Student: The target is EthD, an ethyl tert-butyl ether degradation protein from Gammaproteobacteria: MNEYVLVVYSNPAPGLEQEYNDWYNNQHLKDVLAQPGYISARRFKLTDFKLDEAMPDPSHQYVAFYNMVTDDPEKALNDMKTRVETGVIGLTEAMAPDFLAFCYAAASPMAYE

The starting binder is a nanobody: QVQLQESGGGLVQAGGSLRLSCAKSGRPLAILGWGWFRQAPGKEREFVAAISEYNGRTNYADSVKGRFTILRDKGMNTAYLQMNSLEPEDTAVYYCAARYFSFSGIGEDYFWGQGTQVTVSS

A model of the two together, with the target as the first chain:
Amino acid sequence: MNEYVLVVYSNPAPGLEQEYNDWYNNQHLKDVLAQPGYISARRFKLTDFKLDEAMPDPSHQYVAFYNMVTDDPEKALNDMKTRVETGVIGLTEAMAPDFLAFCYAAASPMAYE
Amino acid sequence: QVQLQESGGGLVQAGGSLRLSCAKSGRPLAILGWGWFRQAPGKEREFVAAISEYNGRTNYADSVKGRFTILRDKGMNTAYLQMNSLEPEDTAVYYCAARYFSFSGIGEDYFWGQGTQVTVSS
């Protein structure tokens, strides 16, 4: 089986950050992890800390990482898309529509200190 | 392929009540929320009420607050508008709208119903 990560950048809709985080943390992560091939997930909020002030400002305040183990990442993504678009995986108006999602393949073994 | 059908309109005396229903049929959609809008003769279509599918959060136009209640039957493709203490100024064609999510149409896409007439006599 091959290892992948689905990286999803998103913003709360204006004034709805609490509802957005409630939905994401208490419903959406679980709904995604119920799908075959999605094995773990964690969300992060953008901080004011930068490696260097010259780095461009990101457009999204939150990112979710979904670790995937699957022999067929295209099917895993297409099934997710269908379940979201048919409402099997419920979304909320509290998530702004400008989200981005990217699937990356593992390019190395896990490295430890 | 997707349709919204309103029902429950009609003629009612001032001070009376009506309940509008909206049912979605056709292919499954990721419904985000429901809205009711109205258009009186010679006026622009105006917002009346909205409800979120996820948690039932509502918004109302100032002109209907306290008199109208929007409801939805979560996951059942149905929304309602309970209209109490009706006034002649509430006379209009009422439209149901459903807001939905699609990757190809990310943003504020709606399906609209055909409308139902509400007439409030003095």

Where do they meet?

Tutor: Numbering each chain sequentially, the binder's CDR1 loop lies along target E85, T86 and L91 to E93. CDR2 meets the helix bearing target E19, D22 and W23, while CDR3 covers target V84, L91 and F99. All structures and binding changes here are computational predictions, not measurements.

Student: Binder R57 touches target L16 and forms salt bridges with E19 and E93; binder G107 grazes target P97. Does R57K/G107I strengthen binding over the start?

Tutor: No, predicted binding weakens. K57 keeps only the bridge to target E19, and I107 finds no lasting contact. Arginine's broader charged group may span both glutamates better, though neither replacement is tested alone.

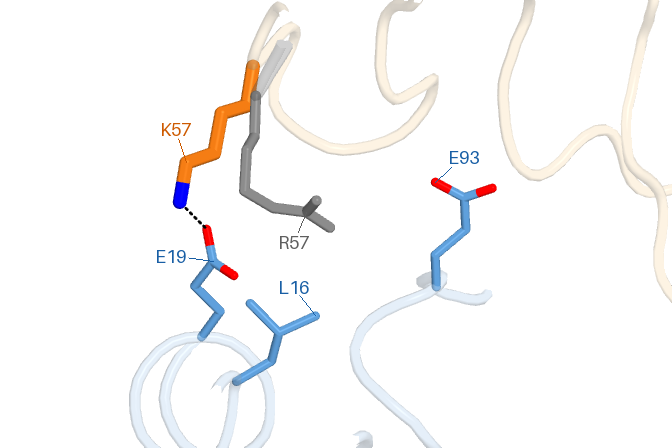
Binder R57K beside target L16, E19 and E93, with the old side chain gray, the new one orange and target residues blue. Dashes in these pictures mark polar contacts in a single prediction; the discussion ignores those that don't recur across predictions.

Student: Binder N55 hydrogen-bonds to target E19, while binder E108 has no steady partner. What happens to affinity with N55G/E108Y?

Tutor: Predicted affinity rises, making this candidate the running best. G55 loses its bond, but Y108 rests against target M95 and P97 and bonds to the M95 backbone. Trading an acid for a ring near this acidic surface plausibly helps.

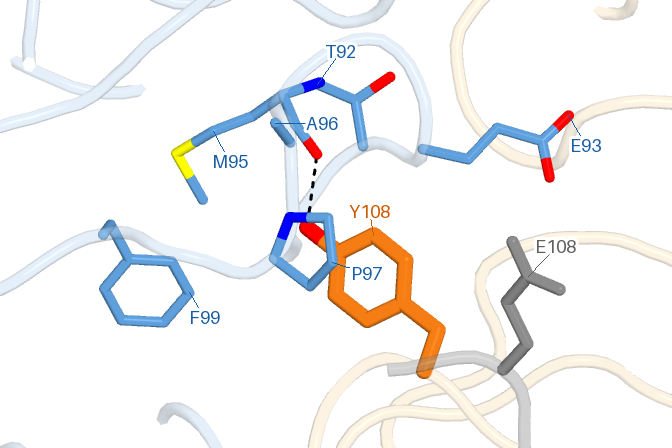
Binder E108Y near target E93, M95 and P97.

Student: Binder L29 skims target E85, T86 and G87; binder I106 has no stable contact. Is L29V/I106N better, worse or equivalent?

Tutor: Better, by prediction, and both replacements carry forward. Neither gains contacts, so the cause is unclear, although binder Y54 now bonds to the target W23 backbone and binder Y108 meets target E93.

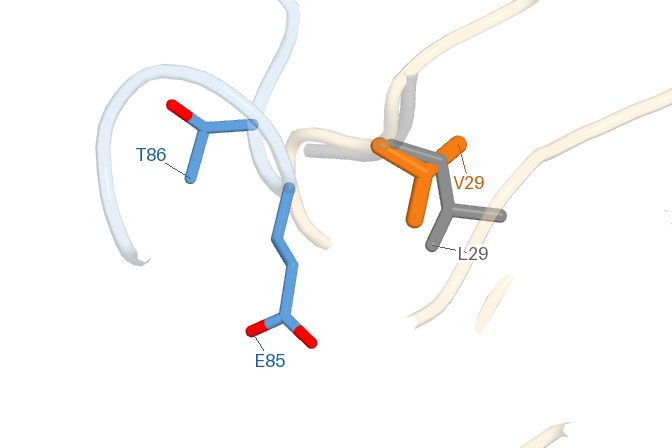
Binder L29V near target E85 and T86.

Student: Binder A30 touches target E85, and their backbones hydrogen-bond. Does A30N bind more strongly than the running best?

Tutor: Yes, stronger binding is predicted, and it becomes the running best. N30 keeps that bond, adds bonds to the backbones of target V84, I89 and L91, and nestles against G87, G90 and L91. Its amide seems to suit this loop's exposed backbone.

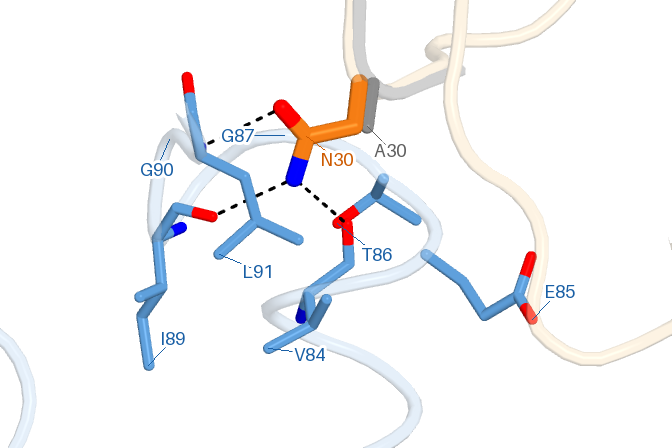
Binder A30N with target V84, E85, I89 and L91.

Student: Binder V29 grazes target E85 to G87. Binder Y54 lies against target E19, W23 and Q27, bonding to the D22 and W23 backbones. How does V29I/Y54G affect affinity?

Tutor: Modelled affinity falls sharply. I29 grazes the same residues, while G54 loses hold of the helix, making the missing tyrosine the likelier cause.

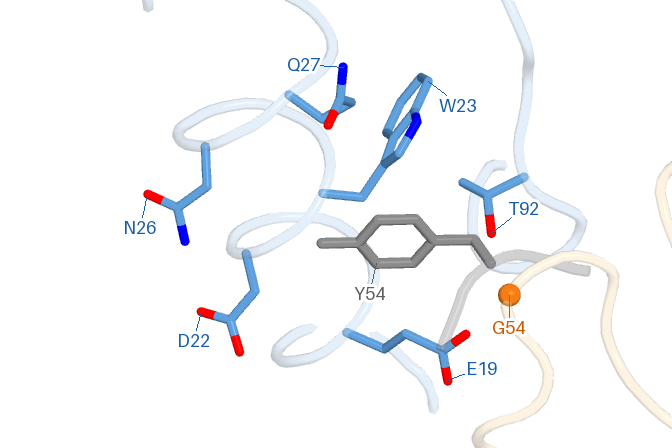
Binder Y54G beside target E19, D22, W23 and Q27.

Student: Binder N30 grips the target's V84 to L91 stretch. Binder F103 contacts target K81, V84, E85 and F99. How does N30Q/F103S rate?

Tutor: As a far worse binder, in the prediction. Q30 preserves asparagine's contacts, but S103 has no steady partner, which points to the lost ring.

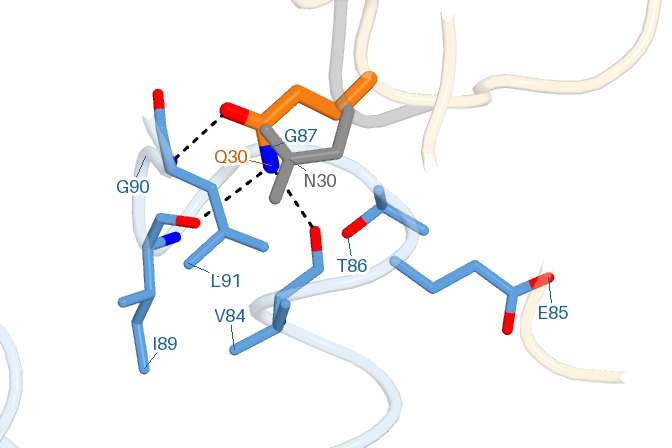
Binder N30Q with target V84, I89 and L91.

Student: Does F103L alone, at that same patch around target V84, strengthen binding?

Tutor: No, computed binding weakens. L103 still reaches target K81, E85 and F99, but loses V84 and its backbone's hydrogen bond to E85. Hydrophobicity alone seems insufficient without the ring's breadth.

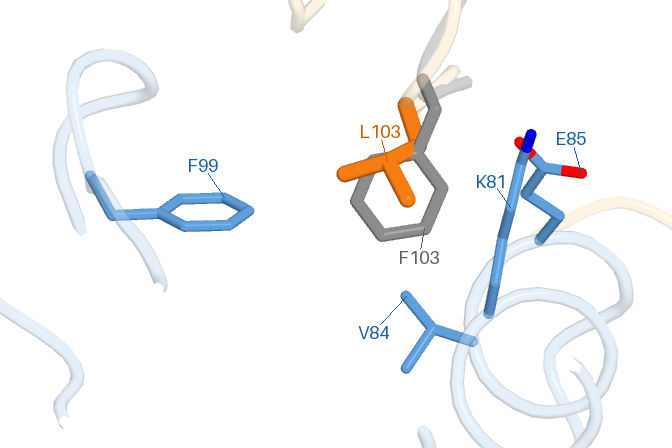
Binder F103L against target K81, V84, E85 and F99.

Student: Binder L32 rests on target L91, T92 and E93, and binder Y54 on the W23 helix. What does L32F/Y54N do to affinity?

Tutor: Predicted affinity drops steeply. F32 touches only target L91, N54 merely brushes target E19, and binder N30 loses part of its grip. Either replacement could be unsettling the fit.

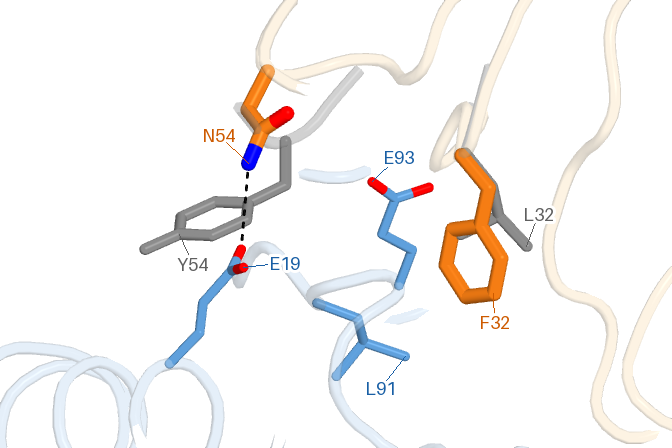
Binder L32F/Y54N near target E19, L91 and E93, with the old binder overlaid on the new pose.

Student: Binder P28 touches target T86, while binder Y54 holds that helix. Is P28L/Y54P better, worse or equivalent?

Tutor: Much worse, as modelled. L28 retains target T86, but P54 reaches only target T92. Proline probably cannot stand in for tyrosine's ring and hydroxyl.

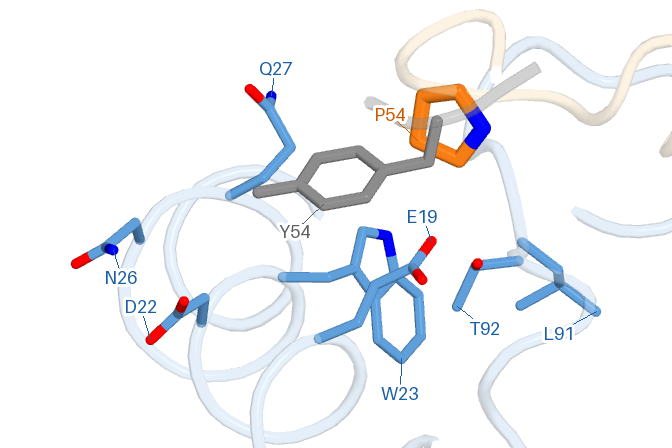
Binder Y54P near target D22, W23 and T92.

Student: With binder P28 on target T86 and binder N30 bonded to the neighbouring loop, does P28N/N30S strengthen binding?

Tutor: No, expected binding weakens. N28 still meets target T86, while S30 contacts only target E85, as alanine does. Serine looks too short to bridge the loop.

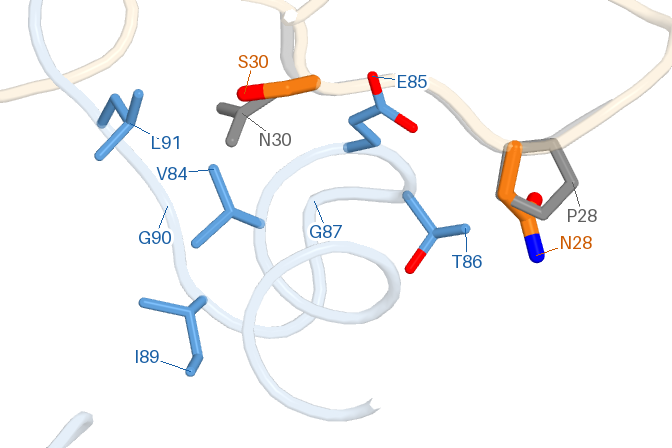
Binder P28N/N30S with target E85, T86, I89 and L91.

Student: Binder L32 lies along target L91 to E93, and binder S52 touches target E93. What happens to affinity with L32F/S52M?

Tutor: Computed affinity falls greatly. F32 keeps leucine's partners and M52 adds target E19, but binder R57 loses target L16 and its E93 salt bridge. The added bulk may displace the arginine.

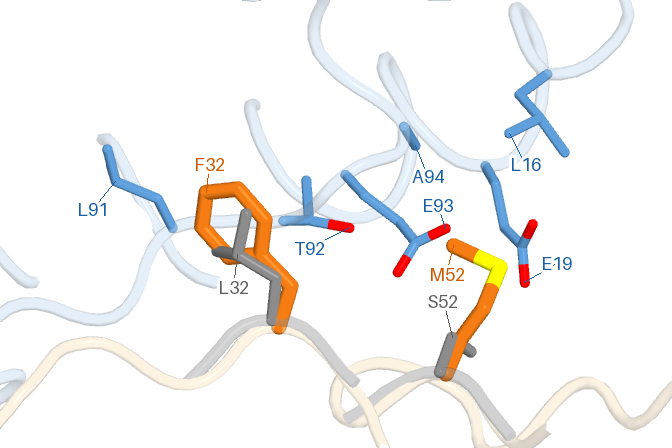
Binder L32F/S52M near target L16, E19, L91 and E93.

Student: Binder Y54 holds the target helix, and binder R57 pairs with target E19 and E93. How would you evaluate Y54D/R57Q?

Tutor: A far worse binder is predicted. D54 has no lasting contact, and Q57 only skims target L16 and E19. Added negative charge near an acidic patch probably compounds those losses.

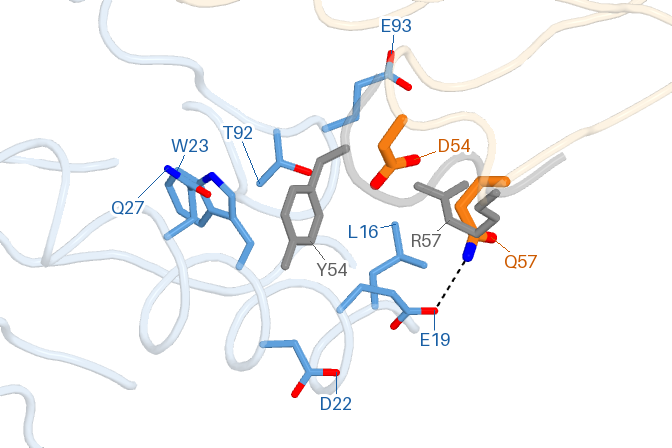
Binder Y54D/R57Q beside target L16, E19, W23 and E93.

Student: Binder N30 and Y54 bond to the target backbone at the loop and helix respectively. Does N30P/Y54N bring stronger binding?

Tutor: No, predicted binding is far weaker. The complex has no reliable arrangement, so contacts cannot explain it. Proline lacks a backbone hydrogen-bond donor, and both anchors may be disrupted together.

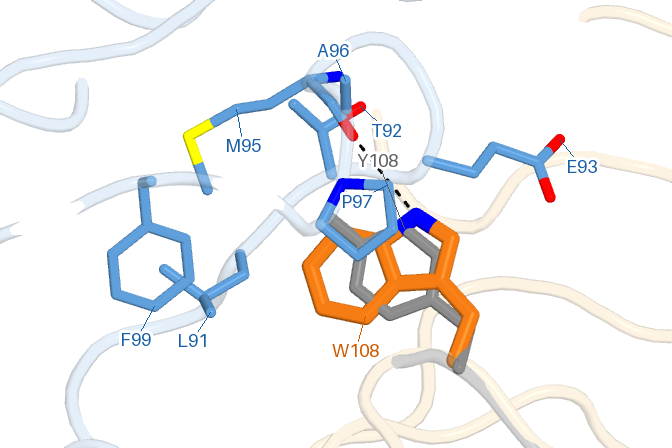
Binder N30P with target V84, E85, I89 and L91.

Student: Binder S104 grazes target E85. Binder Y108 touches target E93 and P97 and bonds to the T92 and M95 backbones. How does affinity respond to S104Y/Y108W?

Tutor: Modelled affinity falls. Y104 meets target K81 and E85, and W108 meets target L91, M95 and P97, keeping the M95 bond. Losing the T92 bond, and binder F103's contact with target E85, may outweigh the added packing.

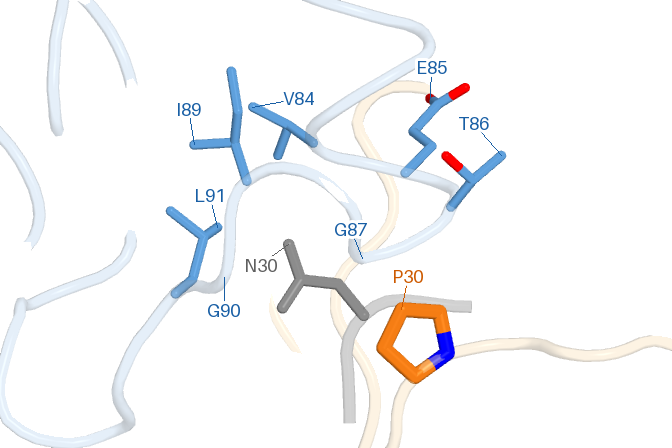
Binder Y108W near target L91, T92, M95 and P97.

Student: Binder G107 brushes target P97, and binder Y108 makes those backbone bonds. Is G107Y/Y108I better, worse or equivalent?

Tutor: Worse, by prediction. Both new residues lean on target P97, but isoleucine's side chain cannot hydrogen-bond, which is the likely cost.

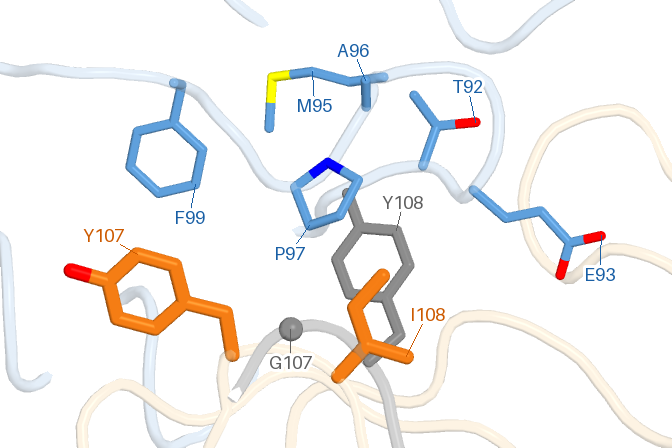
Binder G107Y/Y108I near target T92, M95 and P97.

Student: Binder L32 contacts target L91, T92 and E93. Does L32I strengthen binding?

Tutor: No; predicted binding roughly matches the running best, which keeps leucine. I32 has the same partners, probably because it is similar in size and hydrophobicity.

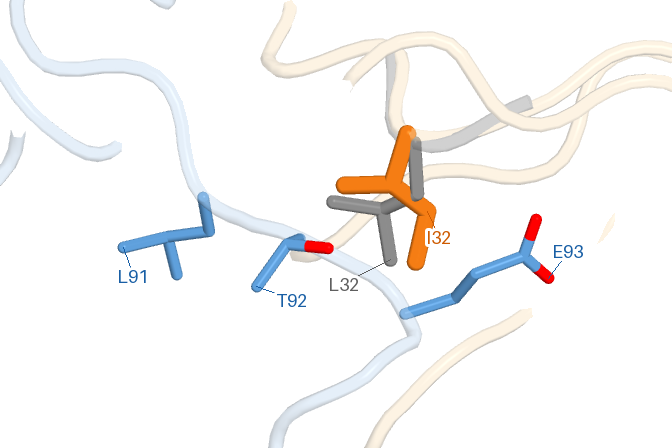
Binder L32I against target L91, T92 and E93.

Student: Binder R57 bridges target E19 and E93, while binder F103 covers target V84 and F99. What happens to affinity with R57D/F103Q?

Tutor: Expected affinity plunges. D57 puts a negative charge near target E19, and Q103 keeps only target K81 and E85. Repulsion and lost hydrophobic packing may both contribute.

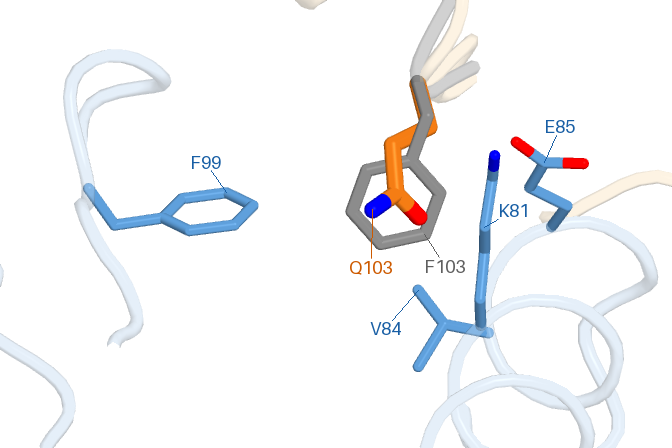
Binder F103Q beside target K81, V84, E85 and F99.

Student: Binder N30 bonds to the backbones of target V84, E85, I89 and L91. How does N30Y rate?

Tutor: As a much worse binder, computationally. Y30 touches target T86, G87 and G90, but only the E85 bond survives, and binder R57 loses its bridge to target E93. The ring seems too bulky to fit where an amide does.

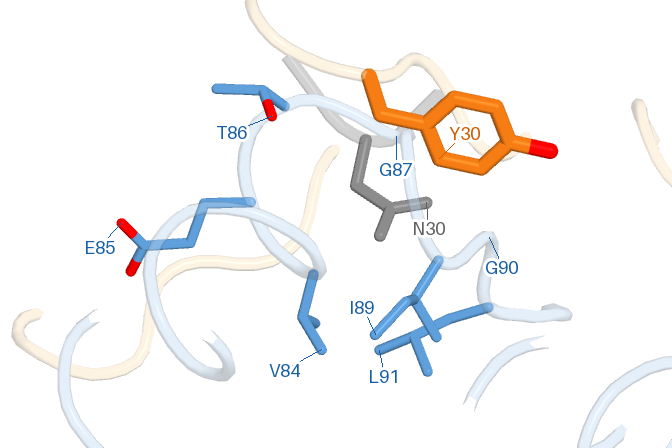
Binder N30Y with target E85, T86, G87 and G90.

Student: Which candidate is best overall?

Tutor: The one carrying L29V/A30N/N55G/I106N/E108Y, predicted to bind far better than the start, with a confidently modelled interface: QVQLQESGGGLVQAGGSLRLSCAKSGRPVNILGWGWFRQAPGKEREFVAAISEYGGRTNYADSVKGRFTILRDKGMNTAYLQMNSLEPEDTAVYYCAARYFSFSGNGYDYFWGQGTQVTVSS

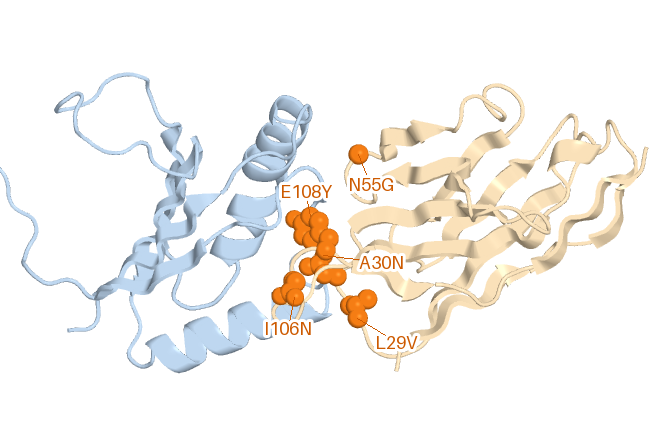
The whole final complex, with the target pale blue, the binder pale orange and side chains that differ from the start as orange spheres.

Student: What does this target want from a binder?

Tutor: The predictions favor side chains that hydrogen-bond to its backbone: asparagine at binder position 30 for the target's V84 to L91 stretch, tyrosine at 54 for target D22 and W23, and tyrosine at 108 for target T92 and M95. They also favor phenylalanine at binder 103 over target V84 and F99, arginine at 57 between target E19 and E93, and leucine or isoleucine at 32. Binder R99 and F101 contact the target too, but go untested.

They disfavor very small or bulky residues at binder 30, losing the rings at 54 or 103, extra bulk around 32 and 52, and acids facing target E19. Only positions 30, 32 and 103 are changed alone, so the other preferences are inferred from paired replacements.